The binder covers a largely helical surface of the bacterial large ribosomal subunit protein uL29, where acidic side chains lie among alanines, leucines and several basic residues. The binder is an antibody Fv of 241 residues. All structures are computed, and every stated effect on binding reflects how a predicted interface is rated, not a measurement.

Target sequence: METKELRDMSADDLRNKRDALREEIAHLKLKKATSRLENPMSLKATKRDLARLETILREKTAAPK

Starting design: VH: QVQLVQSGAEVKKPGSSVKVSCKASGGSFSNLGISWVRQAPGQGLEWMGWILFSNGKTNYAQKFQGRVIITADESSNTAYMELNSLKSEDTAVYYCAKQLIFELPYYGPVLPTPMDIWGQGTMVTVSS VL: DIVLTQTPLSLPVSLGDQASISCRSSQSLLSSYGNNYLHWYLQKPGQSPKLLIYKASRLRSGVPDRFSGSGSGTDFTLKISRVEAEDLGVYFCSQTLRANSHTFGAGTKLELK

Computed backbone of the complex, before any changes:
Amino acid sequence: METKELRDMSADDLRNKRDALREEIAHLKLKKATSRLENPMSLKATKRDLARLETILREKTAAPK
Amino acid sequence: QVQLVQSGAEVKKPGSSVKVSCKASGGSFSNLGISWVRQAPGQGLEWMGWILFSNGKTNYAQKFQGRVIITADESSNTAYMELNSLKSEDTAVYYCAKQLIFELPYYGPVLPTPMDIWGQGTMVTVSS
Amino acid sequence: DIVLTQTPLSLPVSLGDQASISCRSSQSLLSSYGNNYLHWYLQKPGQSPKLLIYKASRLRSGVPDRFSGSGSGTDFTLKISRVEAEDLGVYFCSQTLRANSHTFGAGTKLELK
């Protein structure tokens, strides 16, 4: 996931992408819990993407001082 | 910001086809989708389908499956909706709308967002 | 398809009134993560629809805070705390829960008495 693409997104678009990543994480956790997760790094990668998005969303919605 | 500009009004005969264009400008998103929605005179809104620019993947409303073809040209940032076998009940304003479509890389659900930016509409009149 | 039923179909108001519009879904619009895929649009005469509220209660950037959305699952409400002239038009609820099926309510016309 490219930082430039995230920075070009509106706050509303970022909130919608955050929801999508959170739903993916929930699905991957279910696969892991039922031993159906074929790529064990997928959950970690998705969590990293979410953390990056949340940082950018926080920056984009912070009031200037 | 993002703008969607559609092709001009069309008058068609029953049994023919129409192809409406929708040019996006002012931005590019990796998850950019375009939905098509129509509105018959004095009627409500009816979703027809969407296309994802990045890979050309489509989803069509069941009512239009087999009659509608949605395509996209990434080089011109233009989406197209072609409706075949036109009938008088297809007379409507046809809108395109920006819709982010998230295909998740590891398990792959498609999570459509709301349609947030709409084109100006294209009137298509089907008369005998 | 998921059917959205809006009530009322016509809502006469005076400027400054509170307005309330209902949308009921034939199936739950609540995702497994807790998001409601129900959205509200306003269409003014001769214009394209404009998004006001997404995912039941999230106000789109630039929309006045006199608009609010509430509800979950099958029952949703749009409220306008004090109606202004620019708020007149037809309000549609819409759902995007499934990739292959998006539907709209029939609309509620907000008009002056």

Numbering is sequential along each chain and follows no antibody scheme. Binder residues are marked VH or VL, and unmarked residues belong to the target.

Initially, CDR-H3 runs along the target from D13 to L28 and reaches S42, while CDR-H1 meets E5, M9 and K17. CDR-L1 gathers around E23, and CDR-L2, with the adjacent framework, engages D12, N16 and D19. Each variant is made from, and compared with, the best design so far, called the incumbent.

## Variant 1

With VH F29V + VH L100I + VH Y107I, the modelled interface deteriorates. Valine gives up the phenylalanine's packing against M9, and VH I100 only grazes D13. VH I107 keeps contact with E24 and H27, adding packing on E23 and a backbone hydrogen bond to E24. The pose also shifts, breaking the VH K98 salt bridge to D13 and the VH N31 hydrogen bond to K17. These losses may outweigh the gains, but no single edit can be blamed. The starting design stays.

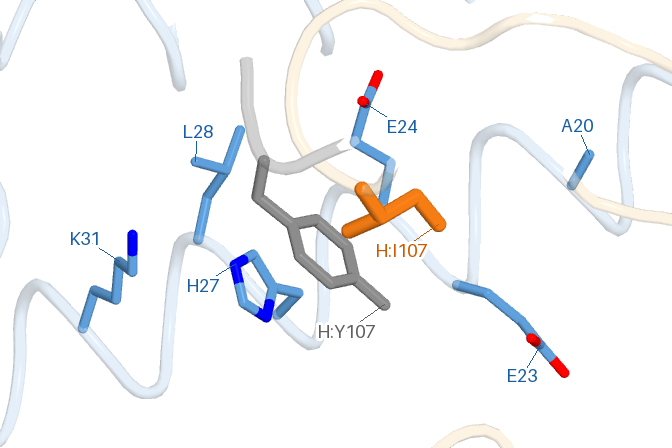
VH Y107I is shown near E23, E24 and H27, with the old side chain gray, the new one orange and target residues blue. Dashes in these pictures mark polar contacts in a single prediction; only those that persist from model to model count as bonds in the text.

## Variant 2

VH P105H is predicted to be strongly deleterious and is dropped. This CDR-H3 proline makes only marginal contact with E24, and the histidine variant cannot be placed reliably. Proline restricts the backbone, so a change in loop shape is possible, but the contacts do not explain the result.

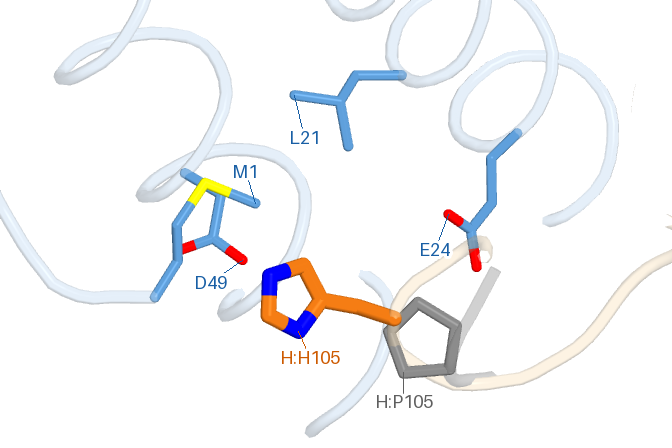
VH P105H is shown with target M1, L21, E24 and D49.

## Variant 3

VH P105V underperforms by a wide margin in silico. Again, a proline that scarcely meets E24 is replaced and the binding geometry becomes uncertain. Valine and histidine differ greatly, which suggests that losing proline is the problem in this particular background. The incumbent is unchanged.

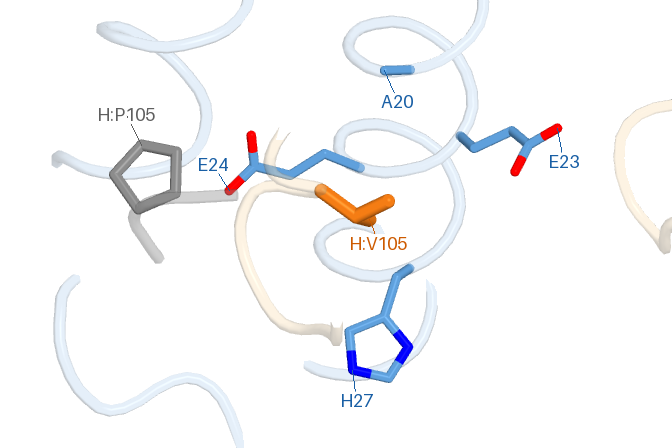
VH P105V is laid onto the earlier design's pose beside A20, E23, E24 and H27.

## Variant 4

VH Y106L + VL Y54D is predicted to be neutral and is not kept. In CDR-H3, leucine retains the tyrosine's packing on S42 but loses E24 and L28. In the framework, aspartate merely brushes N16, whereas VL Y54 packs on D12 and N16 and hydrogen-bonds to D12. New contacts may compensate: VH S30 rests on E5, and VL R58 engages R15 and N16.

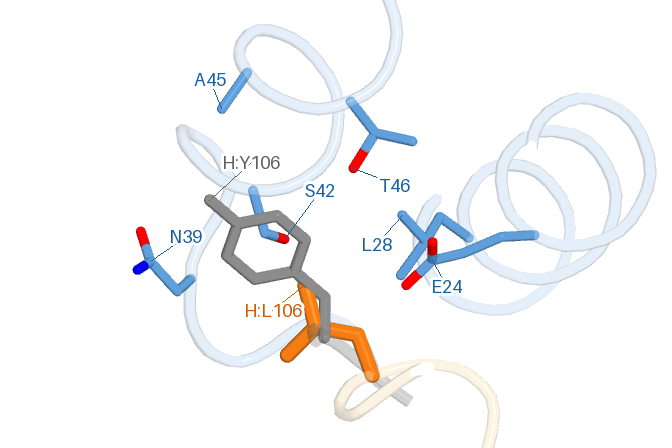
VH Y106L appears with E24, L28, N39 and S42.

## Variant 5

VH L104E leaves the modelled interface about as good as before. The CDR-H3 leucine lies against A20 and E24, while glutamate keeps only E24, and nearby VH Y106 stops packing on E24. VH S30 gains packing on E5. The contacts do not show why an acid is tolerated beside another acid. Leucine is retained.

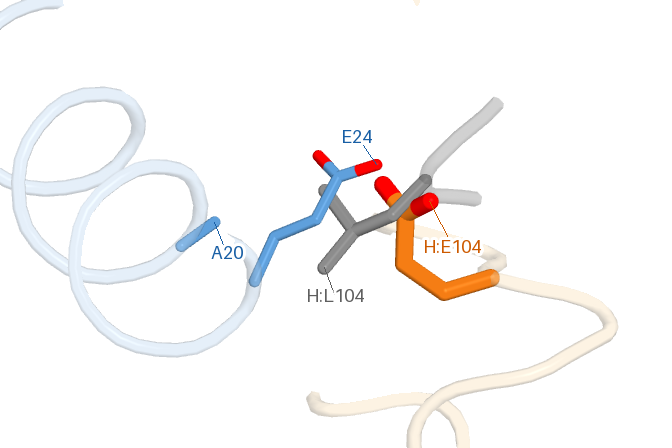
VH L104E is drawn beside A20 and E24.

## Variant 6

The VH P114Y variant is predicted to bind worse. Proline, late in CDR-H3, hardly reaches N16. Tyrosine packs on N16 and hydrogen-bonds to D13, N16 and the backbone of D12, so the contacts alone would suggest a gain. Burying polar groups or freeing the loop backbone may cost more than these bonds return. The edit is discarded.

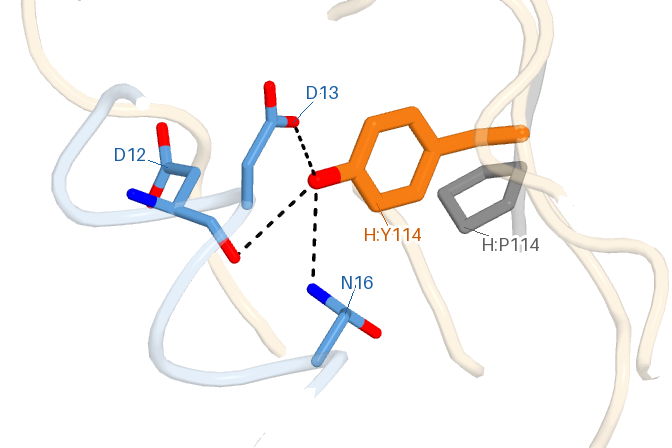
VH P114Y is shown with D12, D13 and N16.

## Variant 7

VH T113S + VL S32L + VL N35L outperforms the starting design in silico and becomes the incumbent. In CDR-L1, VL L32 packs against A26 and H27, where serine has no lasting contact, and VL L35 trades a hydrogen bond to E23 for packing on D19. VH S113 touches N16 as threonine does, and VH Y107 gains a backbone hydrogen bond to E24. Broader nonpolar coverage of the helix is a plausible cause, although the three edits are not separated.

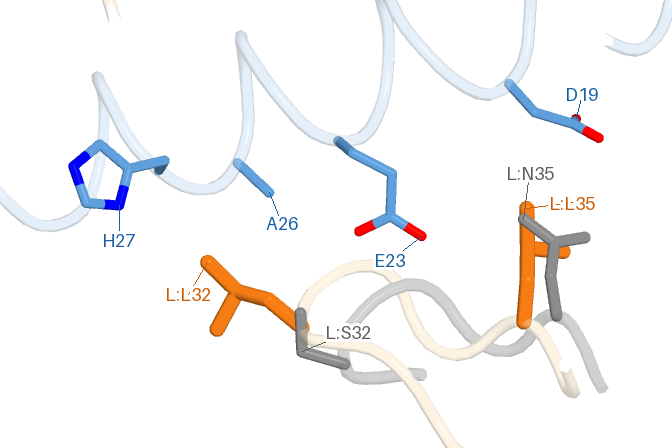
VL N35L and VL S32L appear with D19, E23, A26 and H27.

## Variant 8

With VH L111I, the modelled interface improves, and the edit is carried forward. Leucine at this CDR-H3 position packs on A20, whereas isoleucine reaches both A20 and E23. The two side chains are isomers, so the gain probably comes from shape: branching nearer the backbone may fit better against the small alanine and the glutamate one helical turn away.

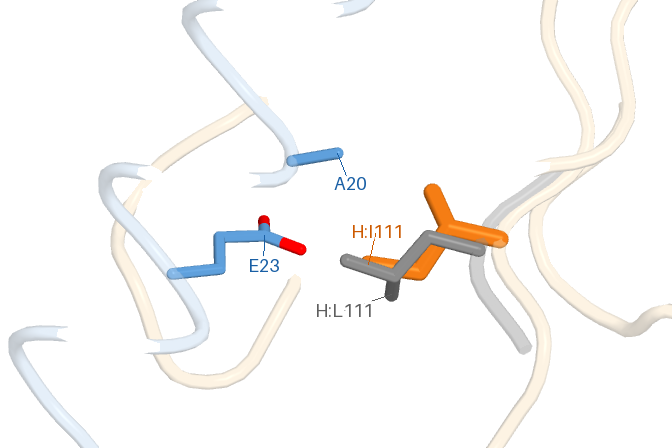
VH L111I is drawn with A20 and E23.

## Variant 9

VH P105L + VH Y106H performs on a par with the incumbent in silico and is not adopted. Leucine, like proline, only skims E24. Histidine hydrogen-bonds to S42 but gives up the tyrosine's contacts with E24 and L28, and VH Y107 loses its bond to E24 and its packing on H27. Why these losses cost so little is unclear. Proline is evidently dispensable in this combination.

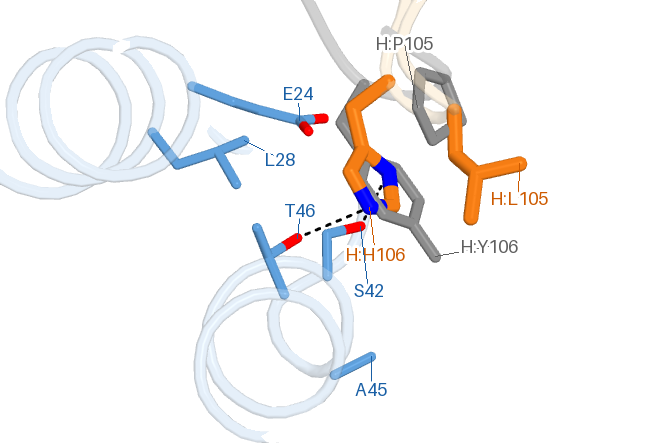
VH Y106H and VH P105L are shown with E24, L28 and S42.

## Variant 10

VH P105N + VL R60Q is predicted to be neutral. VH N105 forms a backbone hydrogen bond with E24, and in CDR-L2 glutamine settles against D12, which arginine scarcely contacts. The pair brings no net benefit and is set aside. Tolerance for replacing VH P105 seems to depend on the substitute, the surrounding sequence or both.

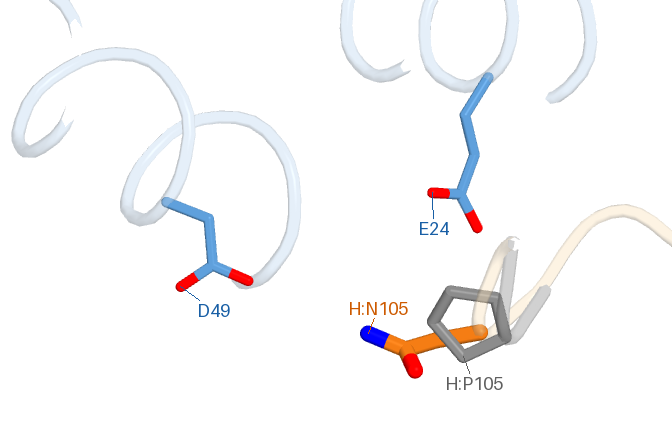
VH P105N appears with E24 and D49.

## Variant 11

VL Y33V + VL R60Y is predicted to be beneficial, and both edits join the incumbent. In CDR-L1, valine keeps packing on E23 but lacks the contact that tyrosine by now makes with A26. VL Y60 packs on D12, and its ring may offer a firmer surface than flexible arginine. Contact alone seems insufficient, since glutamine also makes it in variant 10, and either edit could be responsible. The gain comes despite VL R58 approaching the like-charged R18 and R22.

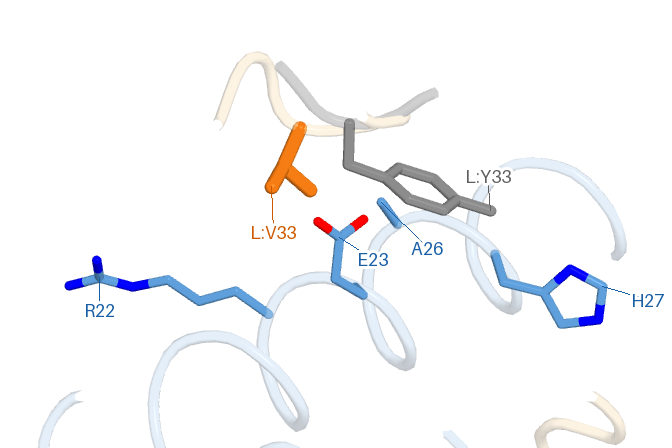
VL Y33V is shown beside R22, E23, A26 and H27.

## Variant 12

The modelled interface deteriorates with VL S31P + VL Y54H. Proline has no hydroxyl to preserve the incumbent's hydrogen bond from VL S31, in CDR-L1, to E23. Histidine bonds to N16 but loses the tyrosine's hold on D12. CDR-H3 contacts also change: VH P112 gains D19 and A20, while VH L104 leaves A20 and VH Y106 leaves E24. Reduced engagement of D12, E23 and E24 may explain the decline. Neither edit is kept.

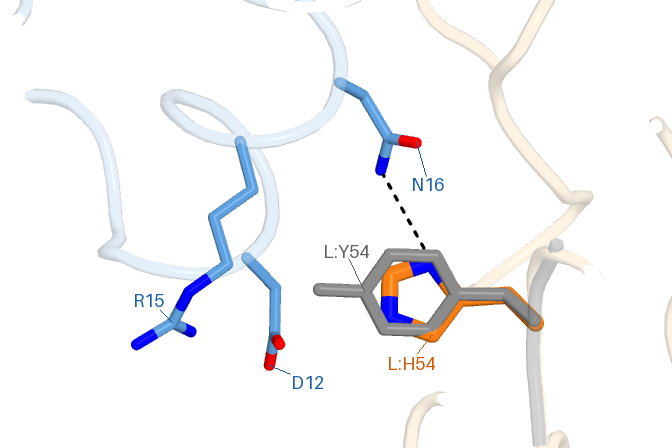
VL Y54H is drawn with D12, R15 and N16.

## Variant 13

VH F29Y + VH N31D + VH G108P is predicted to bind about as well as the incumbent, which stays. In CDR-H1, VH F29 no longer has a stable contact, whereas tyrosine packs on D8 and M9 and bonds to the D8 backbone. Aspartate turns the hydrogen bond to K17 into a salt bridge, and the CDR-H3 proline adds packing on H27. The cost of stripping water from polar groups may offset these additions.

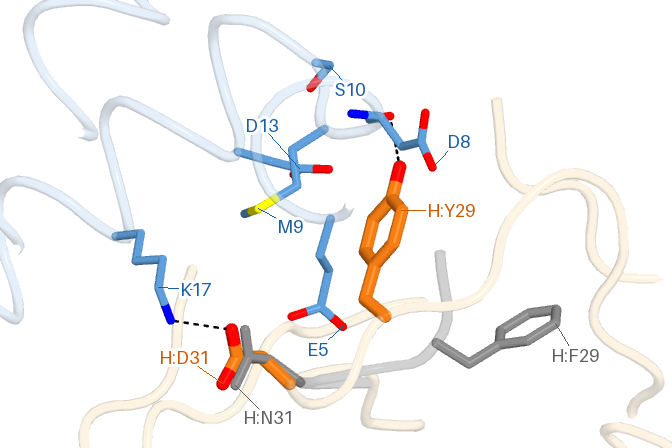
VH F29Y and VH N31D appear with D8, M9, D13 and K17.

## Variant 14

On its own, VH F29Y is predicted to be neutral and is not retained. Tyrosine restores packing on M9, without the bond to D8, and VH S30 gains a backbone hydrogen bond to E5. Together with variant 13, this suggests that extra contact at this edge of the site is worth little.

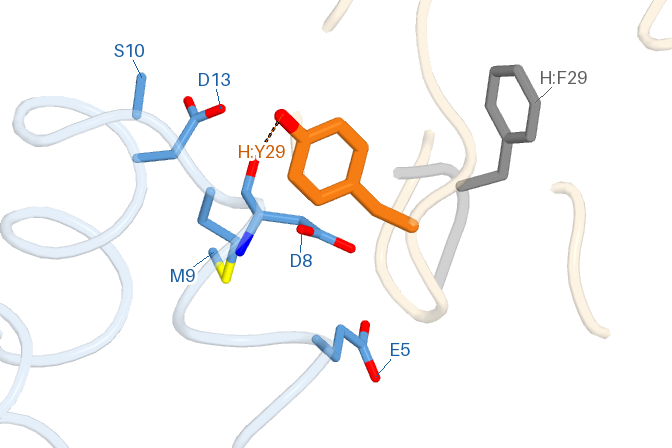
VH F29Y is shown with E5, D8 and M9.

## Variant 15

VH Y106S + VH I111A + VH S113Y underperforms severely in silico and is rejected. VH S106 hydrogen-bonds to E24, H27 and K31 and still touches L28, but lacks the tyrosine's packing on E24 and S42. VH A111 loses both A20 and E23, while VH Y113 stays against N16. Elsewhere, VL Y54 releases D12. Given variant 8, the missing isoleucine is a likely contributor, although its share cannot be isolated.

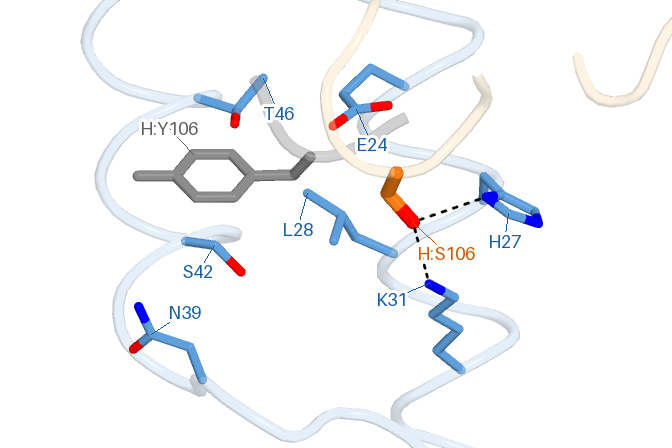
VH Y106S is drawn with E24, H27, L28, K31 and S42.

## Variant 16

VL L59R makes no appreciable difference to predicted binding. Both side chains at this CDR-L2 position have only glancing contact with D12, so the added positive charge finds no salt bridge, despite the acidic surface nearby. The incumbent keeps its leucine.

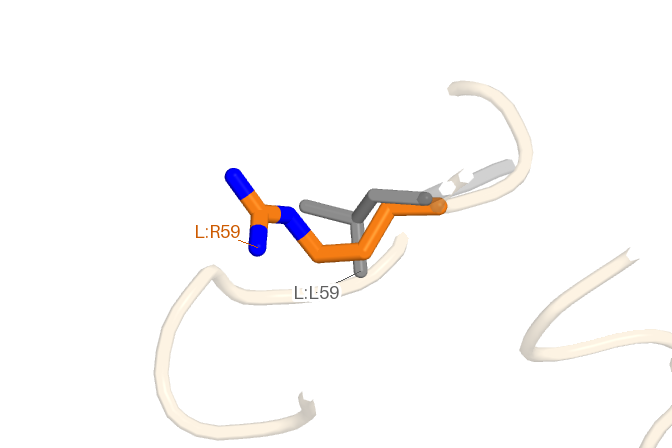
VL L59R is shown with no target residue close enough to be drawn.

## Variant 17

VH L100H + VL Y54N + VL Y60G is predicted to be deleterious and is not carried forward. Histidine preserves packing on D13, and asparagine bonds to N16. However, D12 loses its contacts with both tyrosines and its backbone hydrogen bond with VL S61. Uncovering D12 plausibly outweighs any relief from VL R58 moving away from R18 and R22, though the histidine may also contribute.

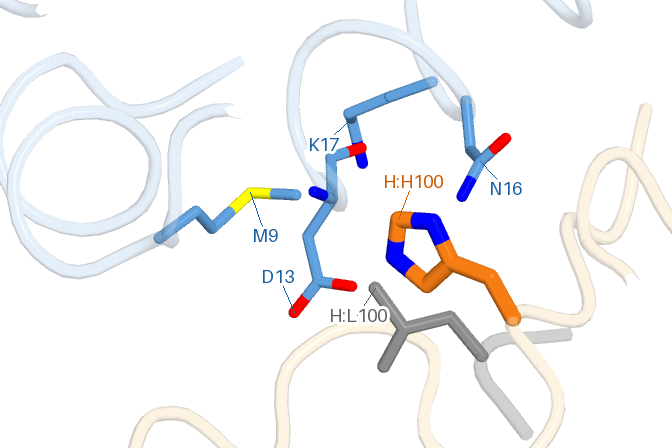
VH L100H appears with M9, D13, N16 and K17.

## The final design and the target's preferences

The best design overall is variant 11, which carries VH L111I + VH T113S + VL S32L + VL Y33V + VL N35L + VL R60Y. It is predicted to bind far better than the starting design, and its interface is modelled with confidence.

Final design: VH: QVQLVQSGAEVKKPGSSVKVSCKASGGSFSNLGISWVRQAPGQGLEWMGWILFSNGKTNYAQKFQGRVIITADESSNTAYMELNSLKSEDTAVYYCAKQLIFELPYYGPVIPSPMDIWGQGTMVTVSS VL: DIVLTQTPLSLPVSLGDQASISCRSSQSLLSLVGLNYLHWYLQKPGQSPKLLIYKASRLYSGVPDRFSGSGSGTDFTLKISRVEAEDLGVYFCSQTLRANSHTFGAGTKLELK

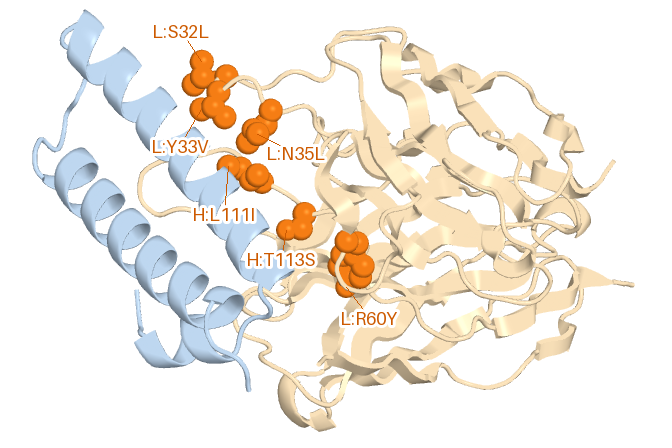
The final complex shows the target in pale blue and the binder in pale orange, with side chains that differ from the start as orange spheres.

The predictions favor well-fitted nonpolar packing along the helix. VH F102, VH L104 and VH I111 surround A20, and isoleucine at VH 111 is the only improvement traced to a single edit. Aliphatic side chains at VL 32, VL 33 and VL 35 cover D19, E23, A26 and L30. These, like serine at VH 113 and tyrosine at VL 60, are supported only in combination. VH Y106 and VH Y107 cover the region around E24, although leucine and histidine are tolerated at VH 106 in paired edits.

The favored design also gives the target's acids polar partners: VH K98 for D13, VL K55 and VL R58 for D19, VL S31 and VL Y37 for E23, and VL Y54 and VL S61 for D12. Tyrosine is the safer choice at VL 54, although one variant with aspartate there is neutral.

The predictions disfavor histidine or valine at VH 105 and tyrosine at VH 114, at least in the starting background, along with combinations that shrink VH I111 to alanine or remove both tyrosines from D12. They give little reward for extra CDR-H1 contacts, and added hydrogen bonds alone are a poor guide to improvement. They lean instead toward closer packing on the helix, with its main polar partners kept in place.